A nanobody against a toxin-antitoxin translational repressor

The target is the cytotoxic translational repressor of a toxin-antitoxin stability system from Candidatus Curtissbacteria, possibly just one domain of it.

Target sequence: MKIHFTKRAESTYRRLPPQIQKKVDKQLLLLASNYRHPSLRTRKMGGEDHFEGRIDKKHRFTFVVESGDIYILTIGLHDEGLGKN

Starting nanobody (VHH), numbered sequentially along the chain: QVQLQESGGGLVAAGGSLRLSCAASGNGKMIYQMGWYRQAPGKERELVASIFLASITVYADSVKGRFTISRDNAKNTVYLAMASLKPEDTAVYYCAAGTGEFDLDGLGREDEYEYWGQGTQVTVSS

A model of the two together, with the target as the first chain:
């Protein structure tokens, strides 16, 4: 299983504080092994194809699963409208 | 195109410490994985340590507890802190970088690294 970043997700990751980057890294390891891991708090969004996972109290990421791979679409603060379209 | 510049090698007595650095420069592609490999005369090149993103690490069993890989906030420089050095650690140490996507099974695999430094000699005297 591979995890792909969109260009948007790459750009956001690069700008995150180091402490948040480490939390993202931890969640990506969990996601790669089991996207249903309880610490991820994975939930479906708006429809059948998009998911949200938790990074910490304030930060979330959104992703899709396609052909056995995971595509990270957005990373950011919970209130910034991630995946709400 | 990524260019890698190693520094910090040299001669050290057994039990001593060294810190290797590797600076990456290039065309702005994200470097997902950086690592250190080493090759002693007459031996195959082997993984020492690798770091993916900011904090996902793997170490060779022979260096666990003695070596620490780290990467700075800008992700442009990787470090290898080497402690409790042994004569068996004597080798040319190579920095490597990969721009490939995250693959848990590929972490630390030599074929995931596209760019390689020229190497820096570490010699540990008994």

All structures and binding effects here are model predictions, and experiments might show something different.

With tyrosine 32 swapped to lysine in the binder's CDR1, the predicted complex appears more stable than that of the starting design. Tyr32 lies against the target's Phe5 and Glu10 and hydrogen-bonds to the glutamate. Lysine keeps the Phe5 contact and turns the hydrogen bond into a salt bridge, and this pairing of opposite charges probably accounts for the gain. The variant becomes the template, the best design so far, on which further swaps are made and against which they are judged.

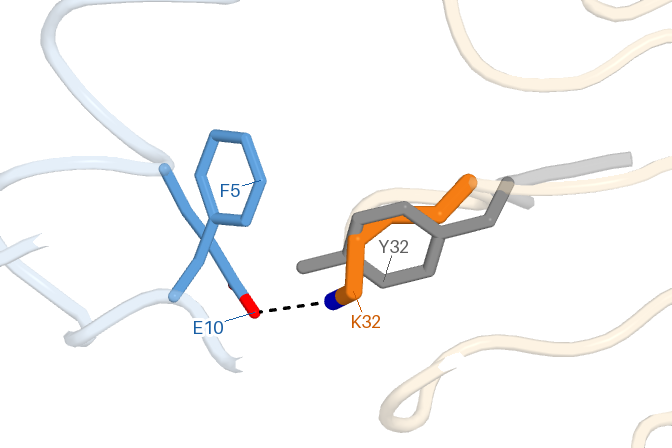
Tyrosine 32 to lysine beside the target's Phe5 and Glu10, with the old side chain in gray, the new one in orange and target residues in blue. Only one of the repeated predictions is pictured each time, with dashes for its possible hydrogen bonds; the description keeps to bonds found in a majority of the models.

Swapping glycine 28 to serine, also in CDR1, leaves the predicted affinity about level. Gly28 only grazes the target's Arg14, and serine makes no lasting contact at all. The position seems too peripheral for such a small change to matter, and the template keeps glycine.

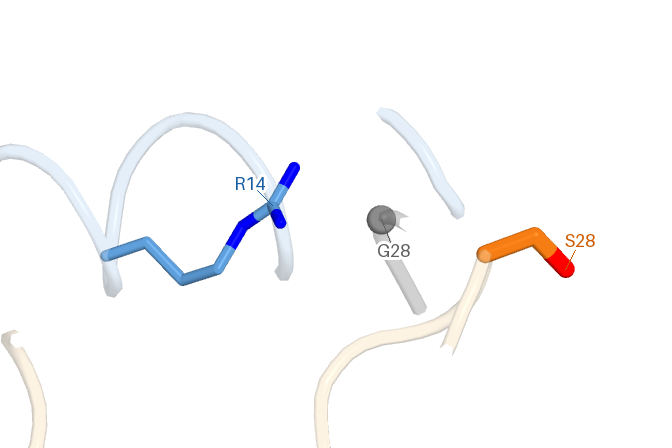
Glycine 28 to serine, with the target's Arg14.

It seems from the model that the variant combining serine 55 to tyrosine in CDR2 with glutamate 101 to glutamine in CDR3 binds less strongly than the template. Ser55 hydrogen-bonds to the target's Asp25 through both its backbone and its hydroxyl. Tyrosine spreads across the target's Pro18, Gln21, Lys22 and Asp25, but keeps only the backbone bond. Gln101 stays against the target's His4, gives up Lys2 and bonds to the backbone of Phe5. The lost hydroxyl bond is a plausible cause, though the two swaps cannot be separated, and neither is kept.

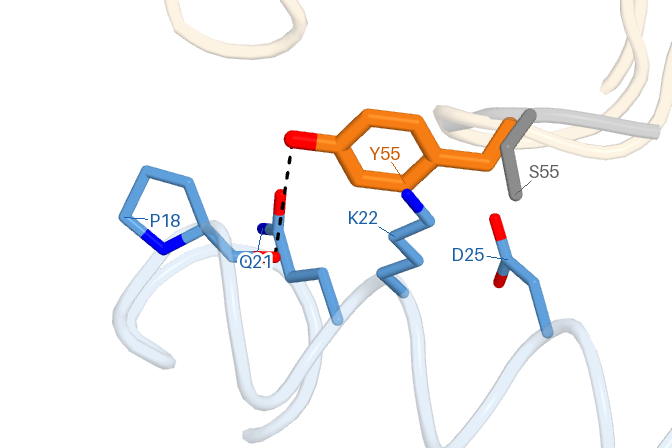
Serine 55 to tyrosine, with the target's Pro18, Gln21, Lys22 and Asp25.

For the variant with serine 55 to glutamate and, in CDR3, arginine 109 to serine, the modelled interface binds far worse. Glu55 reaches the target's Lys22, but loses the side-chain bond to Asp25 and brings a negative charge close to that acidic residue. Ser109 makes no stable contact, whereas the arginine sat near the like charge of the target's Lys2. Removing that repulsion should be harmless, so suspicion falls on position 55, without proof. Both swaps are dropped.

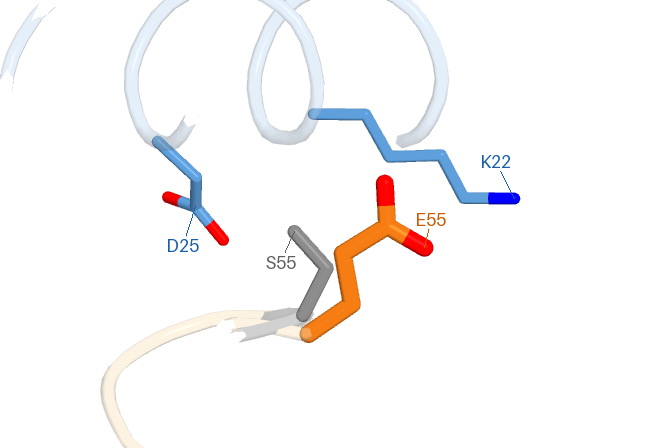
Serine 55 to glutamate, with the target's Lys22 and Asp25.

Carrying serine 55 to threonine alone, the modelled complex appears about as stable as the template's. Threonine also has a hydroxyl close to the backbone, and it preserves both bonds to the target's Asp25. An added contact with the target's Lys22 brings no clear benefit, so serine stays.

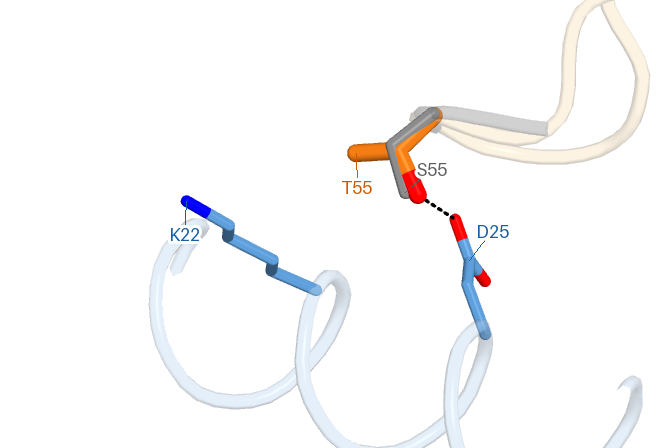
Serine 55 to threonine, with the target's Lys22 and Asp25.

With alanine 54 to threonine in CDR2 and phenylalanine 102 to methionine in CDR3, the predicted affinity goes down. Thr54 retains alanine's backbone hydrogen bonds to the target's Tyr13 and Asp25, and adds side-chain bonds to Tyr13 and Gln21. Met102 keeps the backbone-to-backbone bond with Ile3, in a strand of the target, but loses the ring's nonpolar contact with that residue. Either swap could be responsible, and the extra hydrogen bonds do not rescue the pair. The template is unchanged.

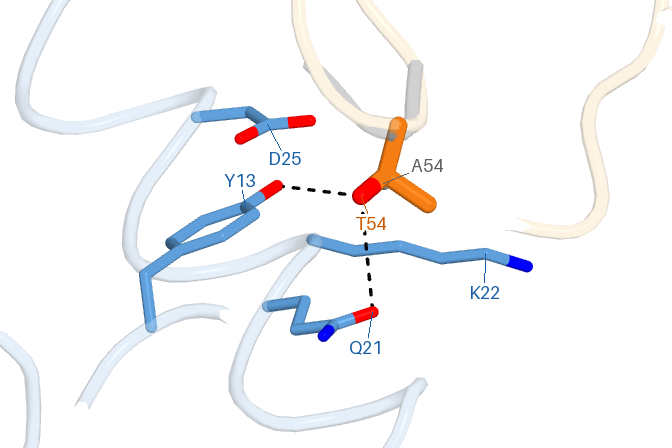
Alanine 54 to threonine, with the target's Tyr13, Gln21, Lys22 and Asp25.

The serine 55 to alanine variant seems, in the prediction, to bind far less strongly than the template. This swap removes just the hydroxyl, and with it the side-chain bond to the target's Asp25. The backbone bond survives, and a new salt bridge between the binder's Glu101 and the target's Lys2 does not compensate. Serine and threonine make the hydroxyl bond while the three poorer variants at this position lack it, which suggests that it is central to the interface. Ser55 remains.

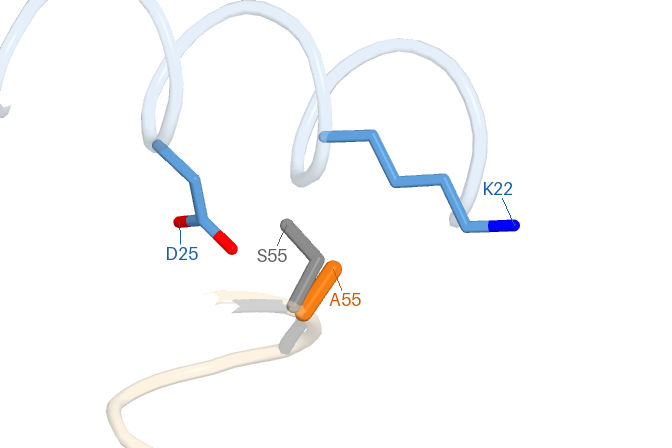
Serine 55 to alanine, with the target's Lys22 and Asp25.

For the phenylalanine 102 to serine variant, the interface is expected to bind worse. The backbone still pairs with the target's Ile3, but the small polar side chain cannot cover the isoleucine as the ring does. The binder's neighbouring Asp103 also loses contact with the target's Lys2. As with methionine, backbone pairing alone appears insufficient, and the swap is discarded.

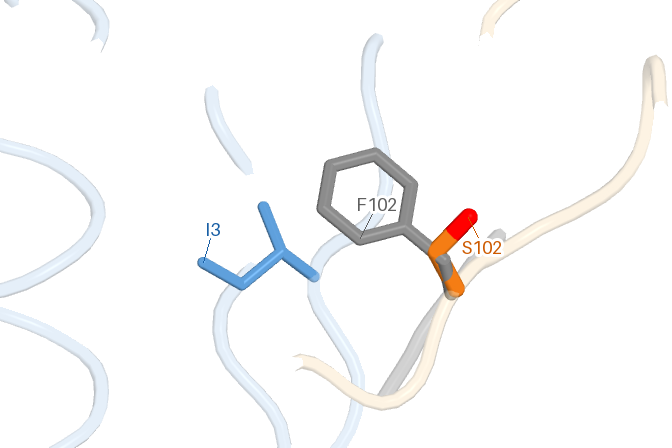
Phenylalanine 102 to serine, with the target's Ile3.

Carrying aspartate 103 to asparagine in CDR3, the computed complex appears more stable than the template's. Both residues rest against the target's Lys2, but asparagine lacks the charge and drops aspartate's hydrogen bond to the backbone of the target's Met1. Elsewhere, the binder's Ile56 gains the target's Leu28, while Lys32, Leu53 and Glu101 of the binder each lose a contact, and Glu101 comes near the like charge of the target's Glu10. These mixed shifts do not readily explain the gain. The variant, with Lys32 and Asn103, becomes the template.

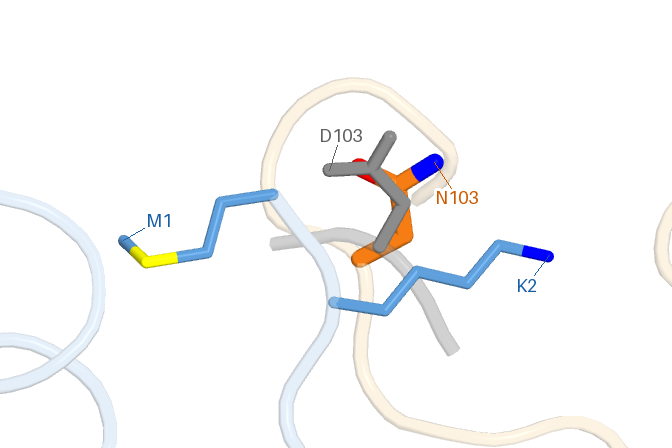
Aspartate 103 to asparagine, with the target's Met1 and Lys2.

Swapping phenylalanine 102 to valine lowers the predicted affinity. In this template the ring touches both Ile3 and Ala32 of the target, and valine touches neither with its side chain, leaving only the backbone bond to Ile3. The binder's Ile56 also slips off the target's Leu28, although a few contacts return elsewhere. Valine is hydrophobic but probably too short to span this patch, so phenylalanine stays.

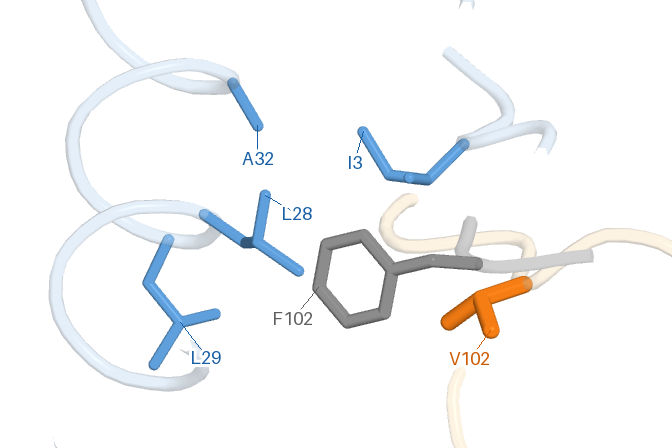
Phenylalanine 102 to valine, with the target's Ile3, Leu28, Leu29 and Ala32.

It seems that the alanine 54 to tyrosine variant, as modelled, binds far less strongly than the template. The new ring lies against the target's Tyr13 and Gln21, but the backbone bond to Tyr13 disappears and only the one to Asp25 remains. Other contacts rearrange, with the binder's Lys32 fitting less closely against the target's Glu10 and its Ile56 leaving the target's Leu28. A bulky side chain may disturb the way CDR2 sits on the target's helices. The swap is not kept.

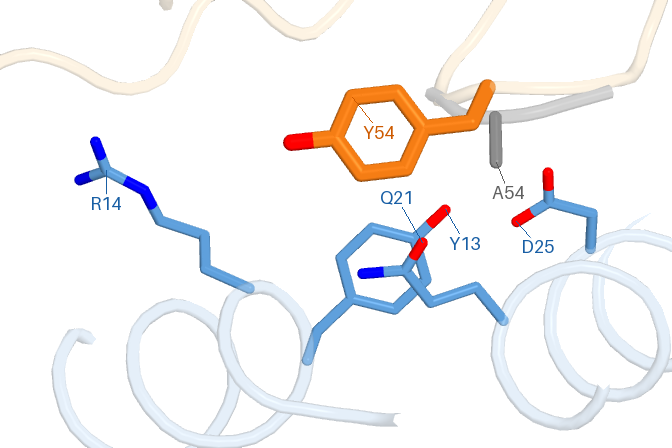
Alanine 54 to tyrosine, with the target's Tyr13, Arg14, Gln21 and Asp25.

For the variant joining alanine 54 to tyrosine with phenylalanine 102 to valine, the predicted interface binds worse. Each swap repeats its local effect: Tyr54 trades the backbone bond to the target's Tyr13 for ring contacts, and Val102 loses the side-chain contacts with the target's Ile3 and Ala32. The drop is smaller than for tyrosine alone, so the penalties do not simply add. A new backbone bond from the binder's Gly28 to the target's Arg14 may soften the loss, but the template stands.

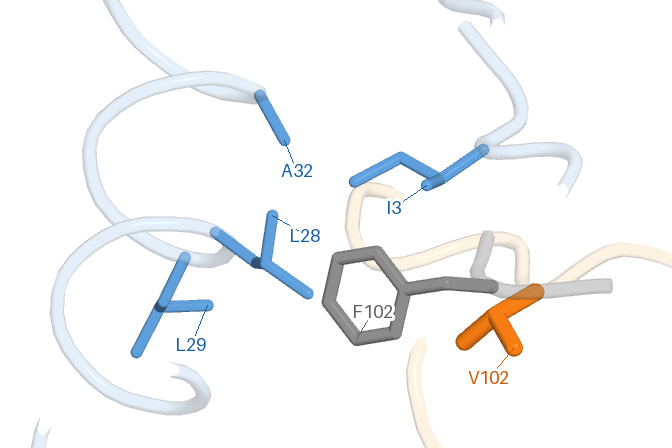
Phenylalanine 102 to valine, with the target's Ile3, Leu28, Leu29 and Ala32.

Carrying glutamate 101 to glycine together with asparagine 103 back to aspartate, the predicted complex appears more stable than the template's. Glu101 touches the target's His4 and bonds to the backbone of Phe5, but sits near the negative charge of Glu10. Glycine merely brushes the target's Lys2, Ile3 and His4, and Asp103 has only slight contact with Met1 and Lys2. The gains lie elsewhere: the binder's Phe102 reaches the target's Leu29, its Lys32 returns to the target's Phe5, and its Glu112 forms a salt bridge with the target's Lys2.

This variant becomes the template. It differs from the earlier Lys32 template only by Gly101 and is predicted to improve on it, which points to glycine as the useful swap. Removing the side chain plausibly relieves repulsion and lets CDR3 settle more closely.

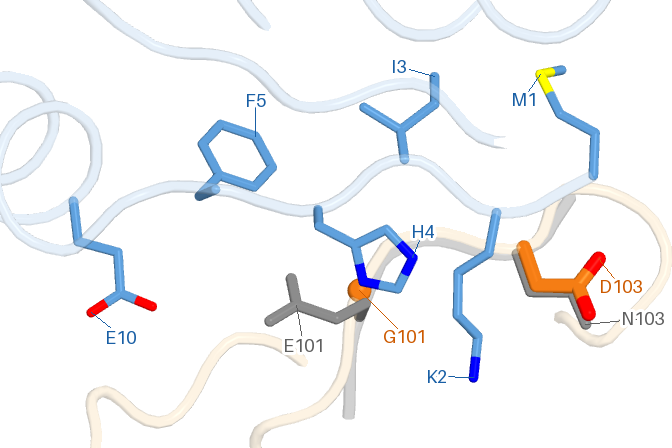
Glutamate 101 to glycine and asparagine 103 to aspartate, with the target's Met1, Lys2, Ile3, His4, Phe5 and Glu10.

When alanine 54 to tyrosine is made on this template, the predicted affinity falls. Both backbone bonds to the target's Tyr13 and Asp25 survive here, and the ring meets its Pro18, Gln21 and Lys22. However, the binder's Phe52 and Phe102 both lose the target's Leu28. A broken backbone bond therefore cannot be the whole trouble with tyrosine, and its bulk more likely shifts the surrounding fit. Alanine is retained.

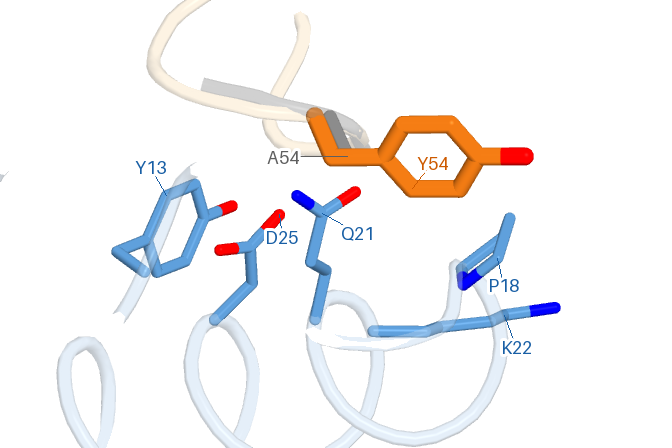
Alanine 54 to tyrosine, with the target's Tyr13, Pro18, Gln21, Lys22 and Asp25.

The phenylalanine 102 to valine variant of this template seems, by prediction, to bind less strongly. The ring now covers the target's Ile3, Leu28, Leu29 and Ala32, and valine gives up all of that except the backbone bond to Ile3. The binder's Phe52 and Ile56 come away from Leu28 too, suggesting that the ring holds a hydrophobic cluster together. New contacts from the binder's Met30 and Leu53 do not offset this, and the swap is dropped.

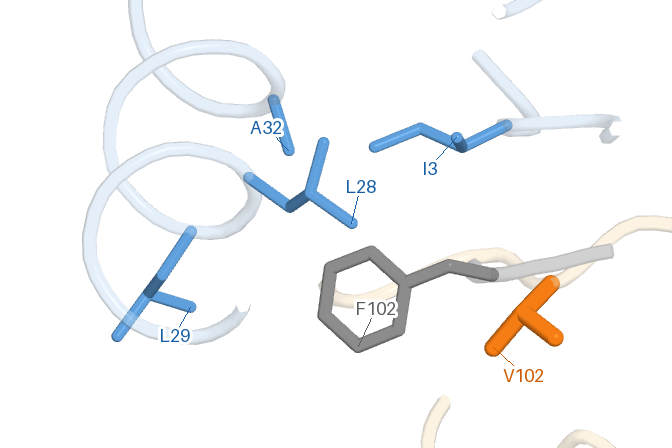
Phenylalanine 102 to valine, with the target's Ile3, Leu28, Leu29 and Ala32.

For the methionine 30 to phenylalanine variant, in CDR1, the modelled interface binds much as before. Both side chains lie along Glu10, Tyr13 and Arg14 on a helix of the target. The site apparently accepts either large nonpolar residue, and the template keeps methionine.

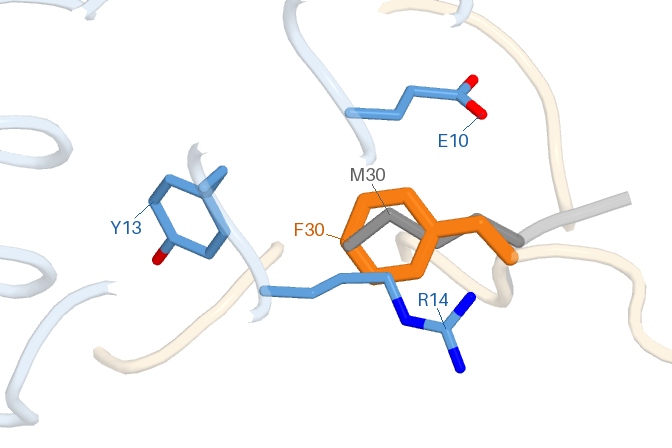
Methionine 30 to phenylalanine, with the target's Glu10, Tyr13 and Arg14.

Carrying aspartate 103 to isoleucine, the computed complex appears far less stable than the template's. Isoleucine rests against the target's Lys2, which aspartate hardly reaches. Yet the binder's Phe52, Ile56 and Phe102 all lose the target's Leu28, while other contacts form with its Ile3, Phe5 and Asp25. Since aspartate and asparagine are both accepted, a branched nonpolar residue may reshape the loop and loosen the cluster around Leu28. Asp103 stays.

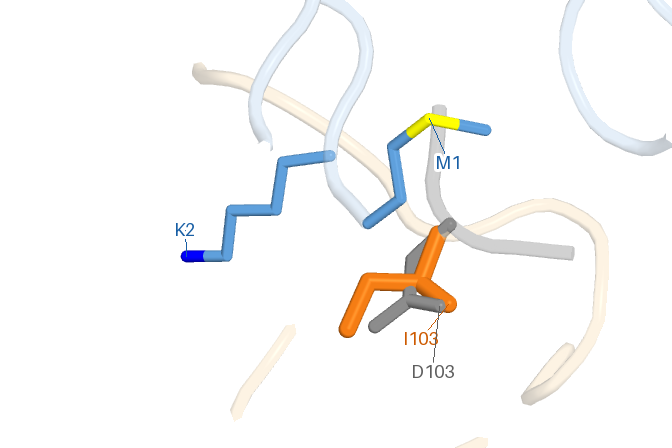
Aspartate 103 to isoleucine, with the target's Met1 and Lys2.

With serine 55 to threonine on this template, the predicted affinity is essentially flat. Both hydrogen bonds to the target's Asp25 persist, and threonine adds close contacts with Lys22 and Asp25. Again the hydroxyl seems to matter and the extra methyl group does not, so serine is kept.

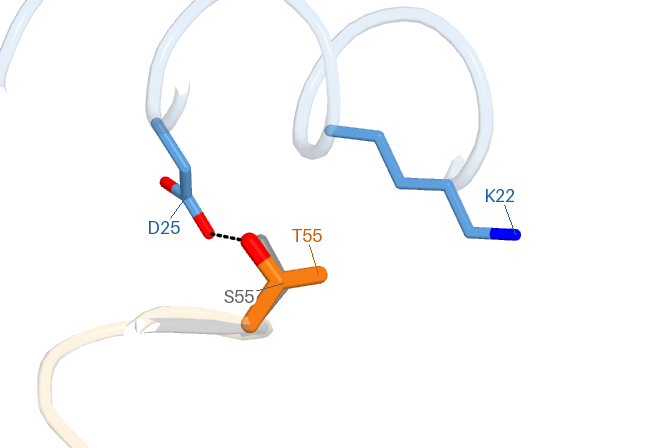
Serine 55 to threonine, with the target's Lys22 and Asp25.

It seems from the model that the variant with methionine 30 to phenylalanine and alanine 54 to tyrosine binds less strongly than the template. Phe30 meets the same target residues as methionine. Tyr54 keeps both backbone bonds and adds contacts with the target's Tyr13 and Gln21, so the contacts themselves show no cause for the drop. On this template Phe30 alone is neutral and Tyr54 alone is unfavorable, making tyrosine the likely source. Neither swap is adopted.

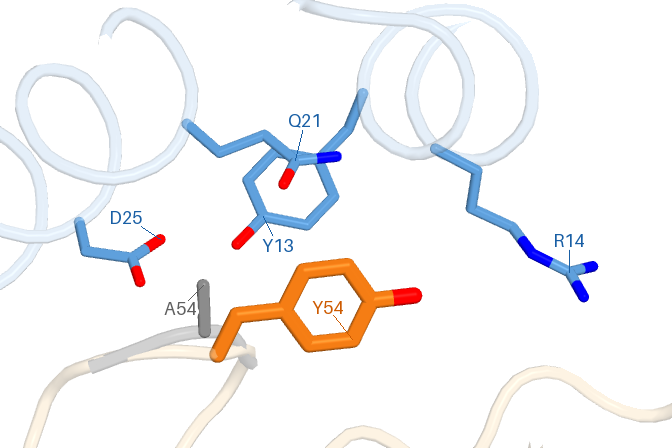
Alanine 54 to tyrosine, with the target's Tyr13, Arg14, Gln21 and Asp25.

The best design overall carries just tyrosine 32 to lysine and glutamate 101 to glycine, with position 103 back at its original aspartate. It is predicted to bind far better than the starting nanobody, and its interface is modelled with confidence.

Final sequence: QVQLQESGGGLVAAGGSLRLSCAASGNGKMIKQMGWYRQAPGKERELVASIFLASITVYADSVKGRFTISRDNAKNTVYLAMASLKPEDTAVYYCAAGTGGFDLDGLGREDEYEYWGQGTQVTVSS

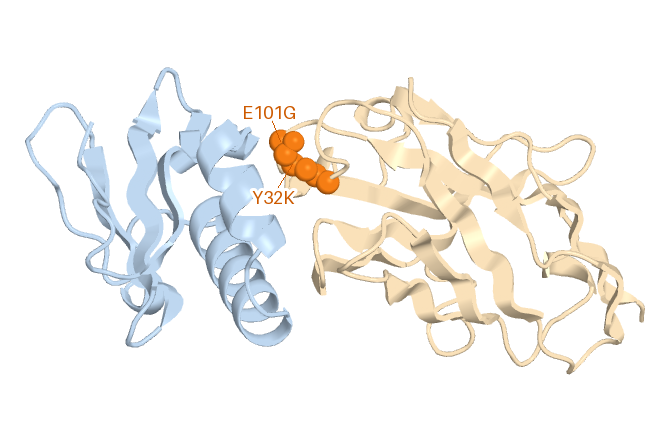
The whole final complex, with the target in pale blue, the binder in pale orange and side chains that differ from the start as orange spheres.

Against this target, the predictions favor a CDR1 with lysine at 32 to pair with the target's Glu10, and methionine or phenylalanine at 30 along the same helix. In CDR2 they favor a small alanine at 54, whose backbone bonds to the target's Tyr13 and Asp25, followed by serine or threonine at 55 to offer Asp25 a hydroxyl. In CDR3 they favor glycine at 101, aspartate or asparagine at 103, and phenylalanine at 102. That residue pairs with the backbone of the target's Ile3 and covers its hydrophobic patch of Ile3, Leu28, Leu29 and Ala32. The binder's Phe52, Ile56 and Leu104 share this patch and its Glu112 pairs with the target's Lys2, although those positions were not varied.

The predictions disfavor losing the hydroxyl bond at 55, placing a bulky ring at 54, shrinking the side chain at 102 and putting isoleucine at 103. Extra contacts at one position bring little when they cost the bond to the target's Asp25 or the close fit around its Leu28.